Substitutions in a minibinder against an Aquimonas response regulator receiver domain-containing protein

Target sequence, possibly one domain of the protein: MSGDKGQGLRLLHVEDDPAIRAIARIALTQVGQFTLLSCASGAEALENAPGFDPHILLLDVMMPGMDGPTTLRGLAGRMPLEDRLVMFMTAKVQPSDIEAYRAEGAQGVIIKPFDAMRLYRTVLDEWEALRERRSRA

Starting 78-residue binder: MLEEEIKKALKKVKKFYRKYIKAKREGSPEDDKKKYFFDYLNAFAEYVLALEKKQGRELSPEEIARIMKSAREMVESE

Here is the predicted structure of the unmutated complex.
């Protein structure tokens, strides 16, 4: 098995759109080889994420009811987030949006639509960058 | 209608996987191989979604891996 994919990493993905979620599930499990918990809502993520203990959280920003930032705040109350990679997924980003997401605790943003062949690499690059920053702190 | 959707989606998966493996075997340009593999993954997502609609639940990663392997084997045994 290649050591340059997501083997051994637990990834939480939260996305309400079933078609986008299906593509992401394939991209992250079959291409990226992550261990995946795929949730259709923020509420589902709050219920299941602490027991899953993810290394990586990918949260869609715009979801009915409980949006990505609200989901992240709820997760912060249920599990430590300090050593985990948090990324938001969004259809649009302005520079000010990036600053706001970072203030919410996200280390990065993925613009939708994403390339199913490249998604895992984008996530791994950010995970590796986080690990490098933490090893120097 | 759903059964026809499932059959149609599977045919698409096999079609694009055939193009991908043919392109690999013939040493086609990298862009062509990437295009066919990308089309295959998108078709496979449609197939998974159709199966999930029929079953009324999401498929597990293990179920998806098994189904993906089965589809590849169908084509490779031709």
């Amino acid at each position: 098995m290649s050591g340059d994919k997501g083997q051994g990493l637990r990834l939480l993905h939260v996305e309400d759109d079933p078609a986008i979620r299906a593509i992401a599930r394939i991209a992250l499990t079959q291409v990226g080889q992550f261990t995946l918990l795929s949730c259709a809502s923020g509420a589902e993520a709050l219920e299941n994420a602490p027991g899953f203990d993810p290394h990586i959280l990918l949260l869609d920003v715009m979801m009915p009811g409980m949006d990505g930032p609200t989901t992240l705040r709820g997760l912060a109350g249920r599990m430590p987030l300090e050593d985990r990679l948090v990324m938001f997924m969004t259809a649009k980003v302005q520079p000010s949006d990036i600053e706001a997401y970072r203030a919410e605790g996200a280390q990065g943003v993925i613009i939708k639509p994403f390339d199913a062949m490249r998604l895992y690499r984008t996530v791994l690059d950010e995970w590796e960058a986080l690990r490098e920053r933490r090893s120097r702190a | 209608m759903l059964e026809e959707e499932i059959k149609k989606a599977l045919k698409k998966v096999k079609k694009f996987y055939r193009k991908y493996i043919k392109a690999k075997r013939e040493g086609s340009p990298e862009d062509d191989k990437k295009k066919y593999f990308f089309d295959y993954l998108n078709a496979f997502a449609e197939y998974v979604l159709a199966l999930e609609k029929k079953q009324g639940r999401e498929l597990s990663p293990e179920e998806i891996a098994r189904i993906m392997k089965s589809a590849r084997e169908m084509v490779e045994s031709e």

The target site combines a helical stretch, from P18 to V31, with a loop, from P113 to M117. It offers nonpolar side chains such as I23, I26 and M117, along with the positively charged R21 and R25. All structures and outcomes here come from computation, not from measurement. Each variant is built on and compared with the template, the best design up to that point.

The first variant is L49F/P61H. Binder L49, in helix 2, rests on target P18, while P61, in helix 3, contacts target T29 and makes a backbone hydrogen bond to Q30. The prediction is strongly unfavorable. No reliable binding pose emerges, so poor accommodation of the larger rings is only a possibility.

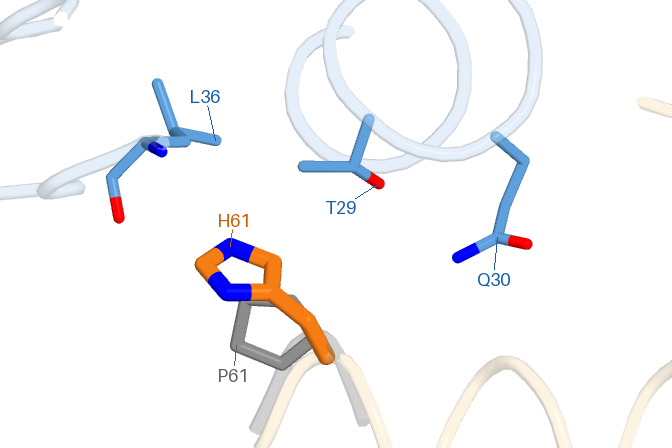
P61H near target T29 and Q30, with the old side chain gray, the new one orange and target residues blue. Throughout, dashed lines are the polar contacts of just the one model drawn; a bond that most other predictions lack is treated as absent in the text.

E52V/E58K replaces glutamates in helix 2 and the following loop that form salt bridges with target R25 and R21, respectively. Engagement is predicted to be greatly impaired. The binder cannot be placed with confidence, plausibly because it loses charge complementarity with both arginines.

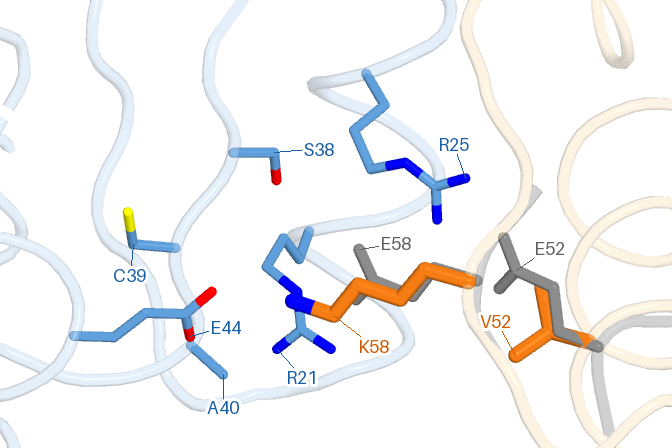
E52V/E58K overlaid on the earlier pose, near target R21 and R25.

L41I/F44Y alters helix 2, where L41 grazes target I26, A116 and M117, and F44 lies against I26. The modelled interface becomes weaker. I41 contacts target I26 and A116, and binder F37 reaches target V31, but Y44 only brushes I26. These mixed changes do not clearly explain the decline.

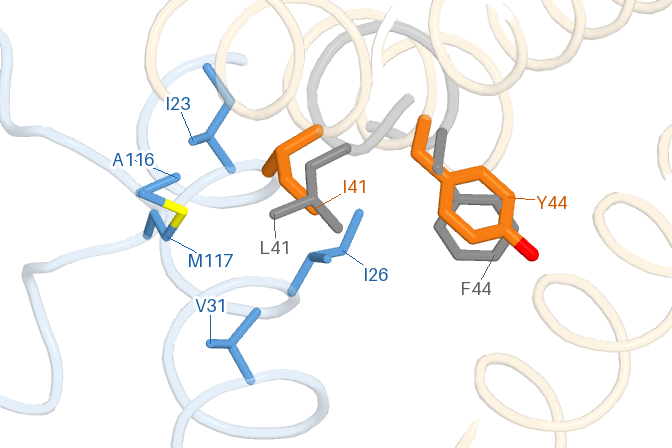
L41I/F44Y near target I26, A116 and M117.

K11E/L59F changes a helix 1 lysine with no persistent target contact and a loop leucine that skims target R25. The prediction is favorable, and this variant becomes the template. Neither new residue adds contact, but binder E58 gains a salt bridge with target R25, suggesting an indirect effect on the loop.

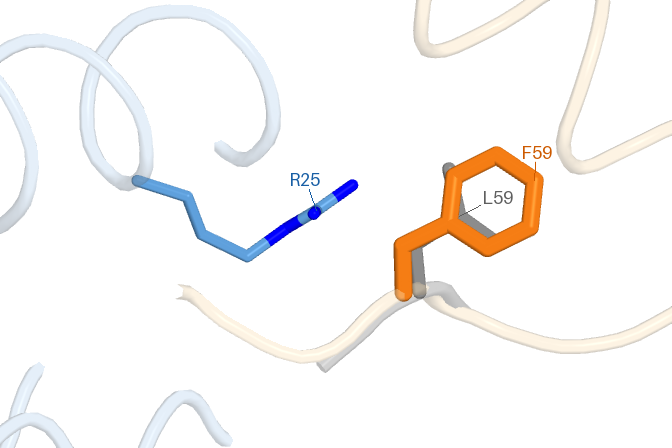
L59F beside target R25.

F44L/I64V shrinks the side chains that meet target I26 from helix 2 and Q30 from helix 3. Engagement is expected to be severely impaired. No dependable pose is found; lost packing is a possible cause, but the two substitutions cannot be separated.

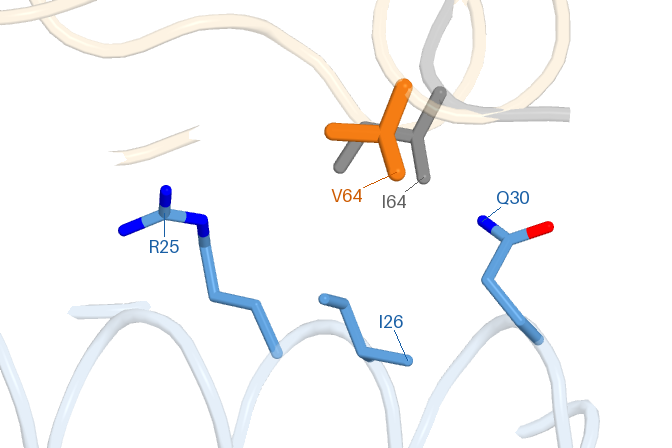
I64V near target R25, I26 and Q30.

In L49M/I64M, the outgoing leucine contacts target P18 and A19, and the isoleucine contacts Q30. The computed interface becomes much weaker. M49 adds target A22 to its contacts, while M64 trades Q30 for R25. The longer, more flexible side chains may fit poorly despite touching the target.

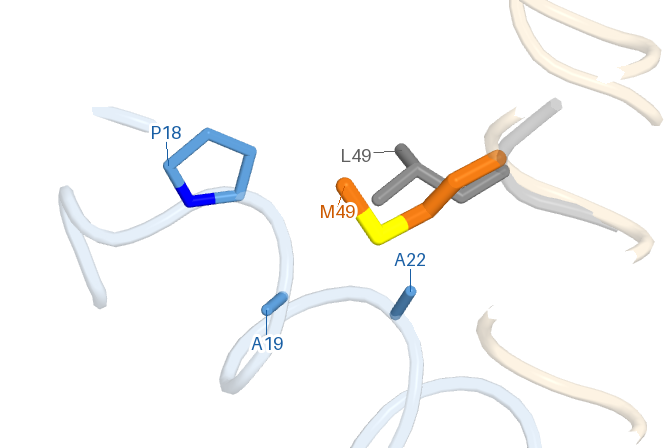
L49M near target P18, A19 and A22.

F38N/N42Y acts on helix 2, where F38 lies against target D115 and N42 just reaches I23. The prediction is strongly favorable, and both substitutions enter the template. N38 hydrogen bonds to the backbone of target A116, while Y42 bonds to that of F114 and packs against I23 and A116. Satisfying the target loop's backbone groups and adding aromatic packing probably outweigh the lost contact between binder K34 and target M117.

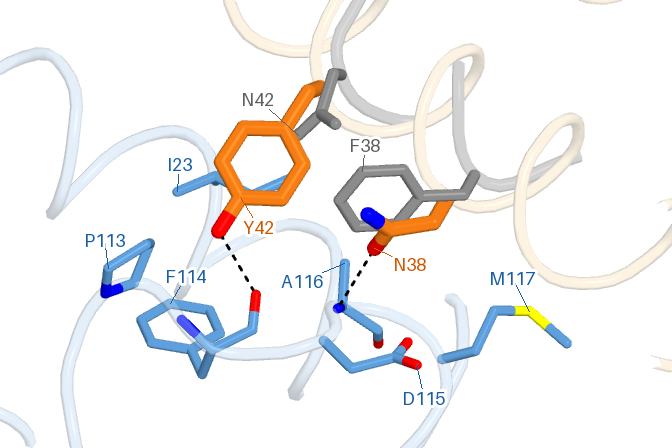
F38N/N42Y with target I23 and residues P113 to M117.

A45G/F59L removes a helix 2 methyl group seated on target A22 and I23, and reverts the loop residue that grazes R25. Engagement is predicted to be impaired. G45 only skims target A22 and I26, and L59 has no lasting contact. Reduced packing or glycine's low helix propensity may contribute.

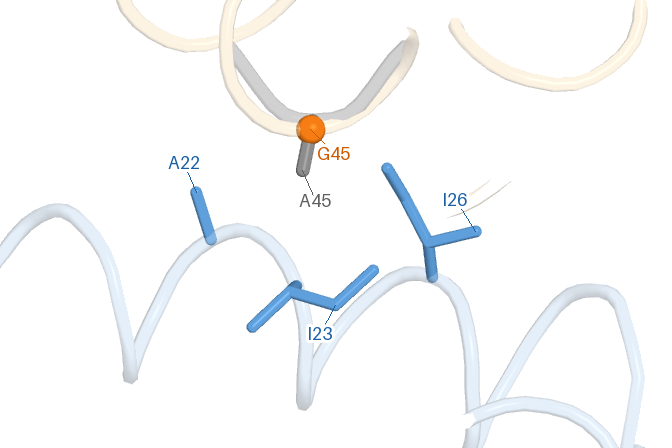
A45G near target A22, I23 and I26.

L41F/E58K replaces a leucine now resting on target A116 and M117, and a glutamate that pairs with R21 and contacts R25. The modelled interface becomes much weaker. F41 meets target I26, A27 and A116, and binder V48 gains I26, but binder Y42 and M68 lose A116 and Q30, respectively. K58 sits near target R21, so charge repulsion may compound the rearranged packing.

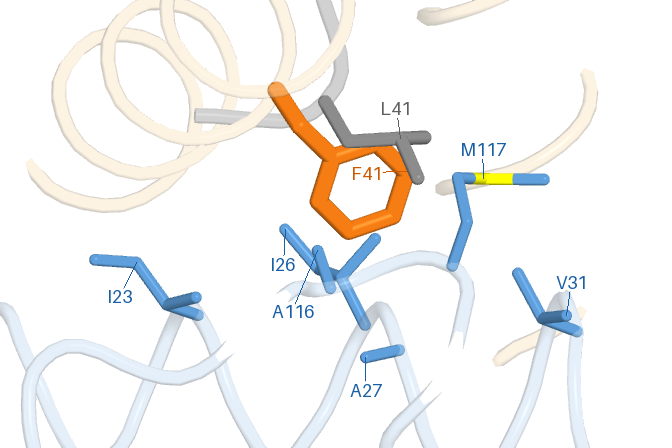
L41F near target I26, A27, A116 and M117.

F37M/V48L changes two helix 2 residues, the first contacting target M117 and the second scarcely reaching I26. The prediction is favorable, and the pair is carried forward. M37 keeps the contact with target M117, and L48 now packs against I26. Leucine's extra reach may fill a gap, although its effect is not isolated.

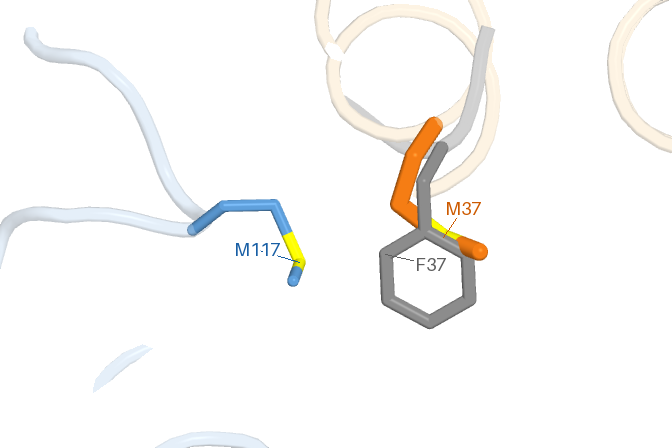
F37M beside target M117.

L41M/E52N exchanges the leucine on target A116 and M117 and the glutamate paired with R25. Engagement is expected to be impaired. M41 keeps both contacts, but N52 makes no stable one. Binder I64 gains packing against target R25 while E58 loses it, and Y42 loses target A116. The missing salt bridge is a likely contributor.

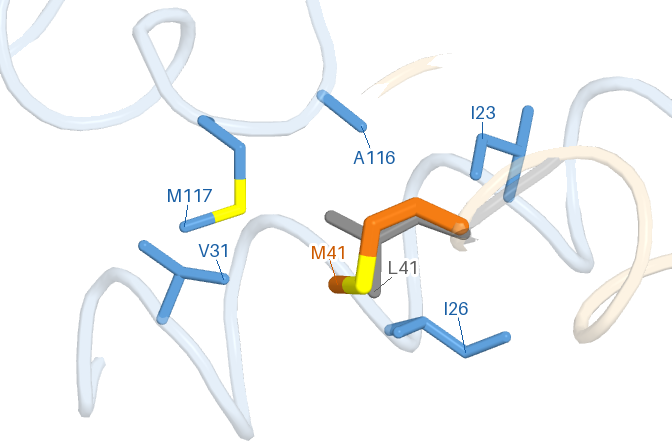
L41M near target I26, A116 and M117.

L41N/E52K replaces the same two residues, the partners of target A116, M117 and R25. The predicted interface becomes far weaker. No credible pose results, perhaps because a polar amide would occupy a nonpolar patch and a lysine would face an arginine.

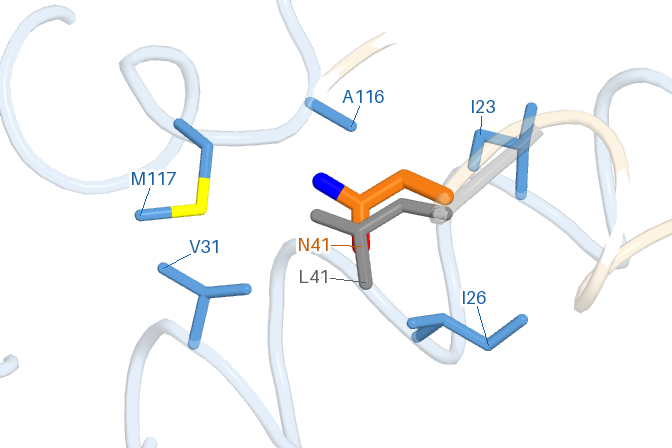
L41N overlaid on the earlier pose, near target I26, A116 and M117.

Q55L/S70G changes positions in helices 2 and 3 that lack consistent target contact. The prediction is essentially no effect, and the template is retained. The new residues also stay off the interface, which probably explains the tolerance.

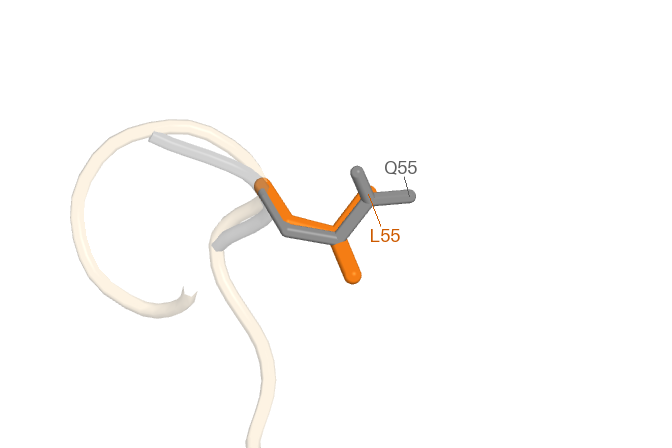
Q55L, with no target residue close enough to draw.

F44D/L49V replaces the helix 2 residues lying on target I26 and P18. Engagement is predicted to be roughly preserved, and the template stands. D44 only grazes target I26, and V49 lightly touches P18, A19 and A22. Close packing at these two positions appears dispensable in this template.

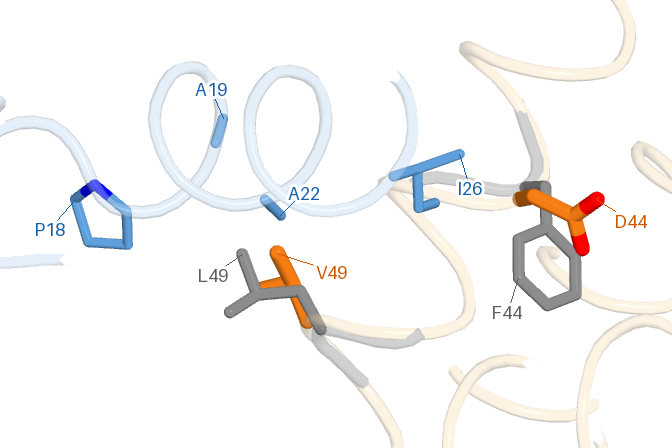
F44D/L49V near target P18, A19, A22 and I26.

K35R/E46A alters two charged helix 2 residues with no regular partner on the target. The modelled interface becomes neither appreciably stronger nor weaker, and the pair is not adopted. Neither replacement engages the target, consistent with peripheral roles.

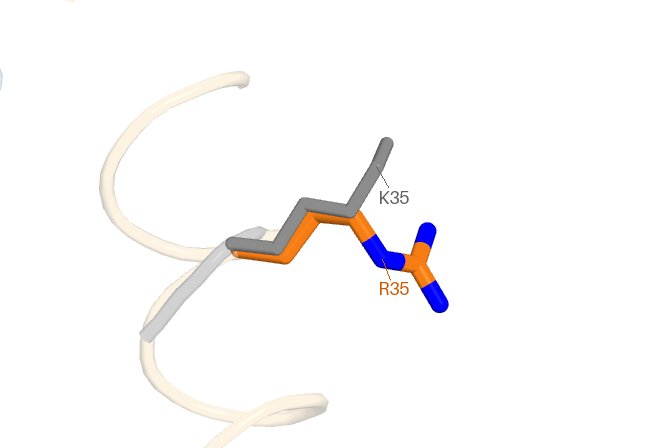
K35R, with no target residue near enough to show.

L41S/I64H replaces the leucine against target A116 and M117 and the isoleucine against Q30. The prediction is strongly unfavorable. The complex has no well-defined arrangement, possibly because nonpolar packing is removed from both helices at once.

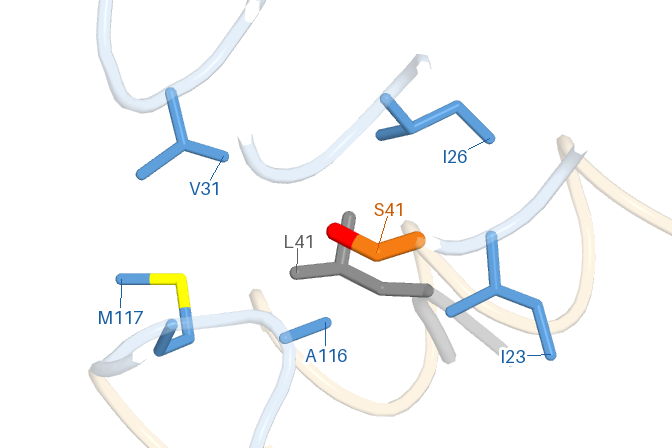
L41S near target I26, A116 and M117.

A45S/E52D changes the alanine on target A22 and I23 and the glutamate bridging to R25. Engagement is expected to be about preserved, and the template is unchanged. S45 and D52 maintain those interactions, and binder L48 gains contact with target R25. Small size at position 45 and negative charge at 52 seem sufficient.

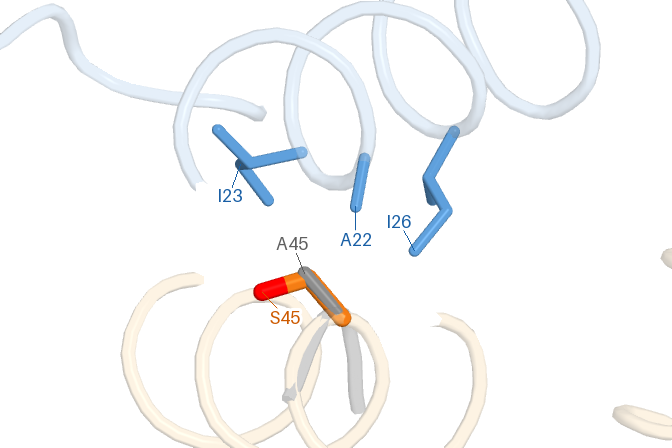
A45S near target A22, I23 and I26.

L41E/E52D combines the same shortening of target R25's partner with replacement of the leucine on A116 and M117. The computed interface becomes much weaker. D52 keeps its salt bridge and L48 again meets target R25, but E41 retains only M117. Because E52D is tolerated alongside A45S, the likely cause is L41E, which puts a charge in nonpolar surroundings.

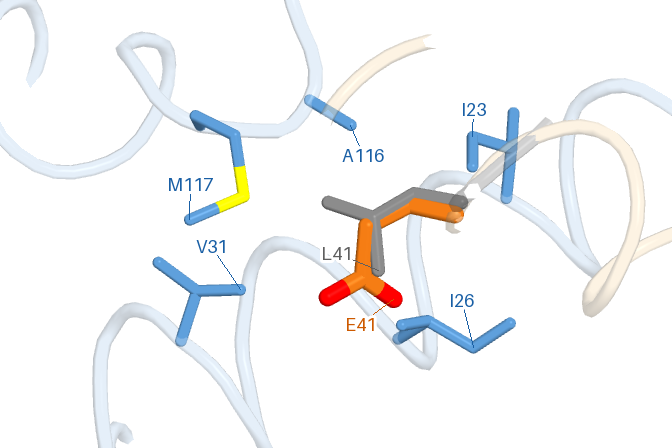
L41E near target I23, I26, A116 and M117.

The best design overall carries K11E/F37M/F38N/N42Y/V48L/L59F. Its interface is modelled with confidence and is predicted to be far better than that of the starting binder.

Final sequence: MLEEEIKKALEKVKKFYRKYIKAKREGSPEDDKKKYMNDYLYAFAEYLLALEKKQGREFSPEEIARIMKSAREMVESE

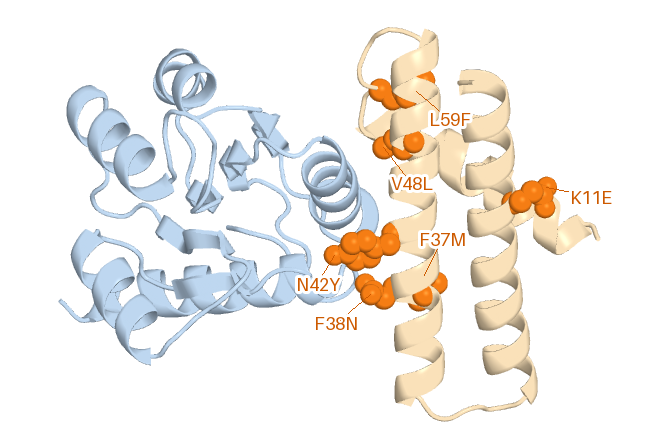
The final complex, with the target pale blue, the binder pale orange and side chains that differ from the start as orange spheres.

The predictions favor a binder whose helix 2 spans the target's helical stretch and loop with a largely nonpolar face: M37 on target M117, L41 on A116 and M117, L48 on I26, and a small alanine or serine at 45 on A22 and I23. Binder N38 and Y42, which together give the largest predicted gain, add hydrogen bonds to the target loop's backbone. Acidic residues at binder positions 52 and 58 suit target R25 and R21, and F59 is worth retaining, though its contribution is not isolated. From helix 3, P61, I64 and M68 cover target T29 and Q30.

The predictions disfavor charge at binder position 41 most clearly, and every variant replacing L41 or I64 fares worse. Loss of the acid at 52 or 58, glycine at 45, and phenylalanine or methionine at 49 also accompany declines, although each comes with a second substitution. Binder positions 35, 46, 55 and 70 appear to tolerate change.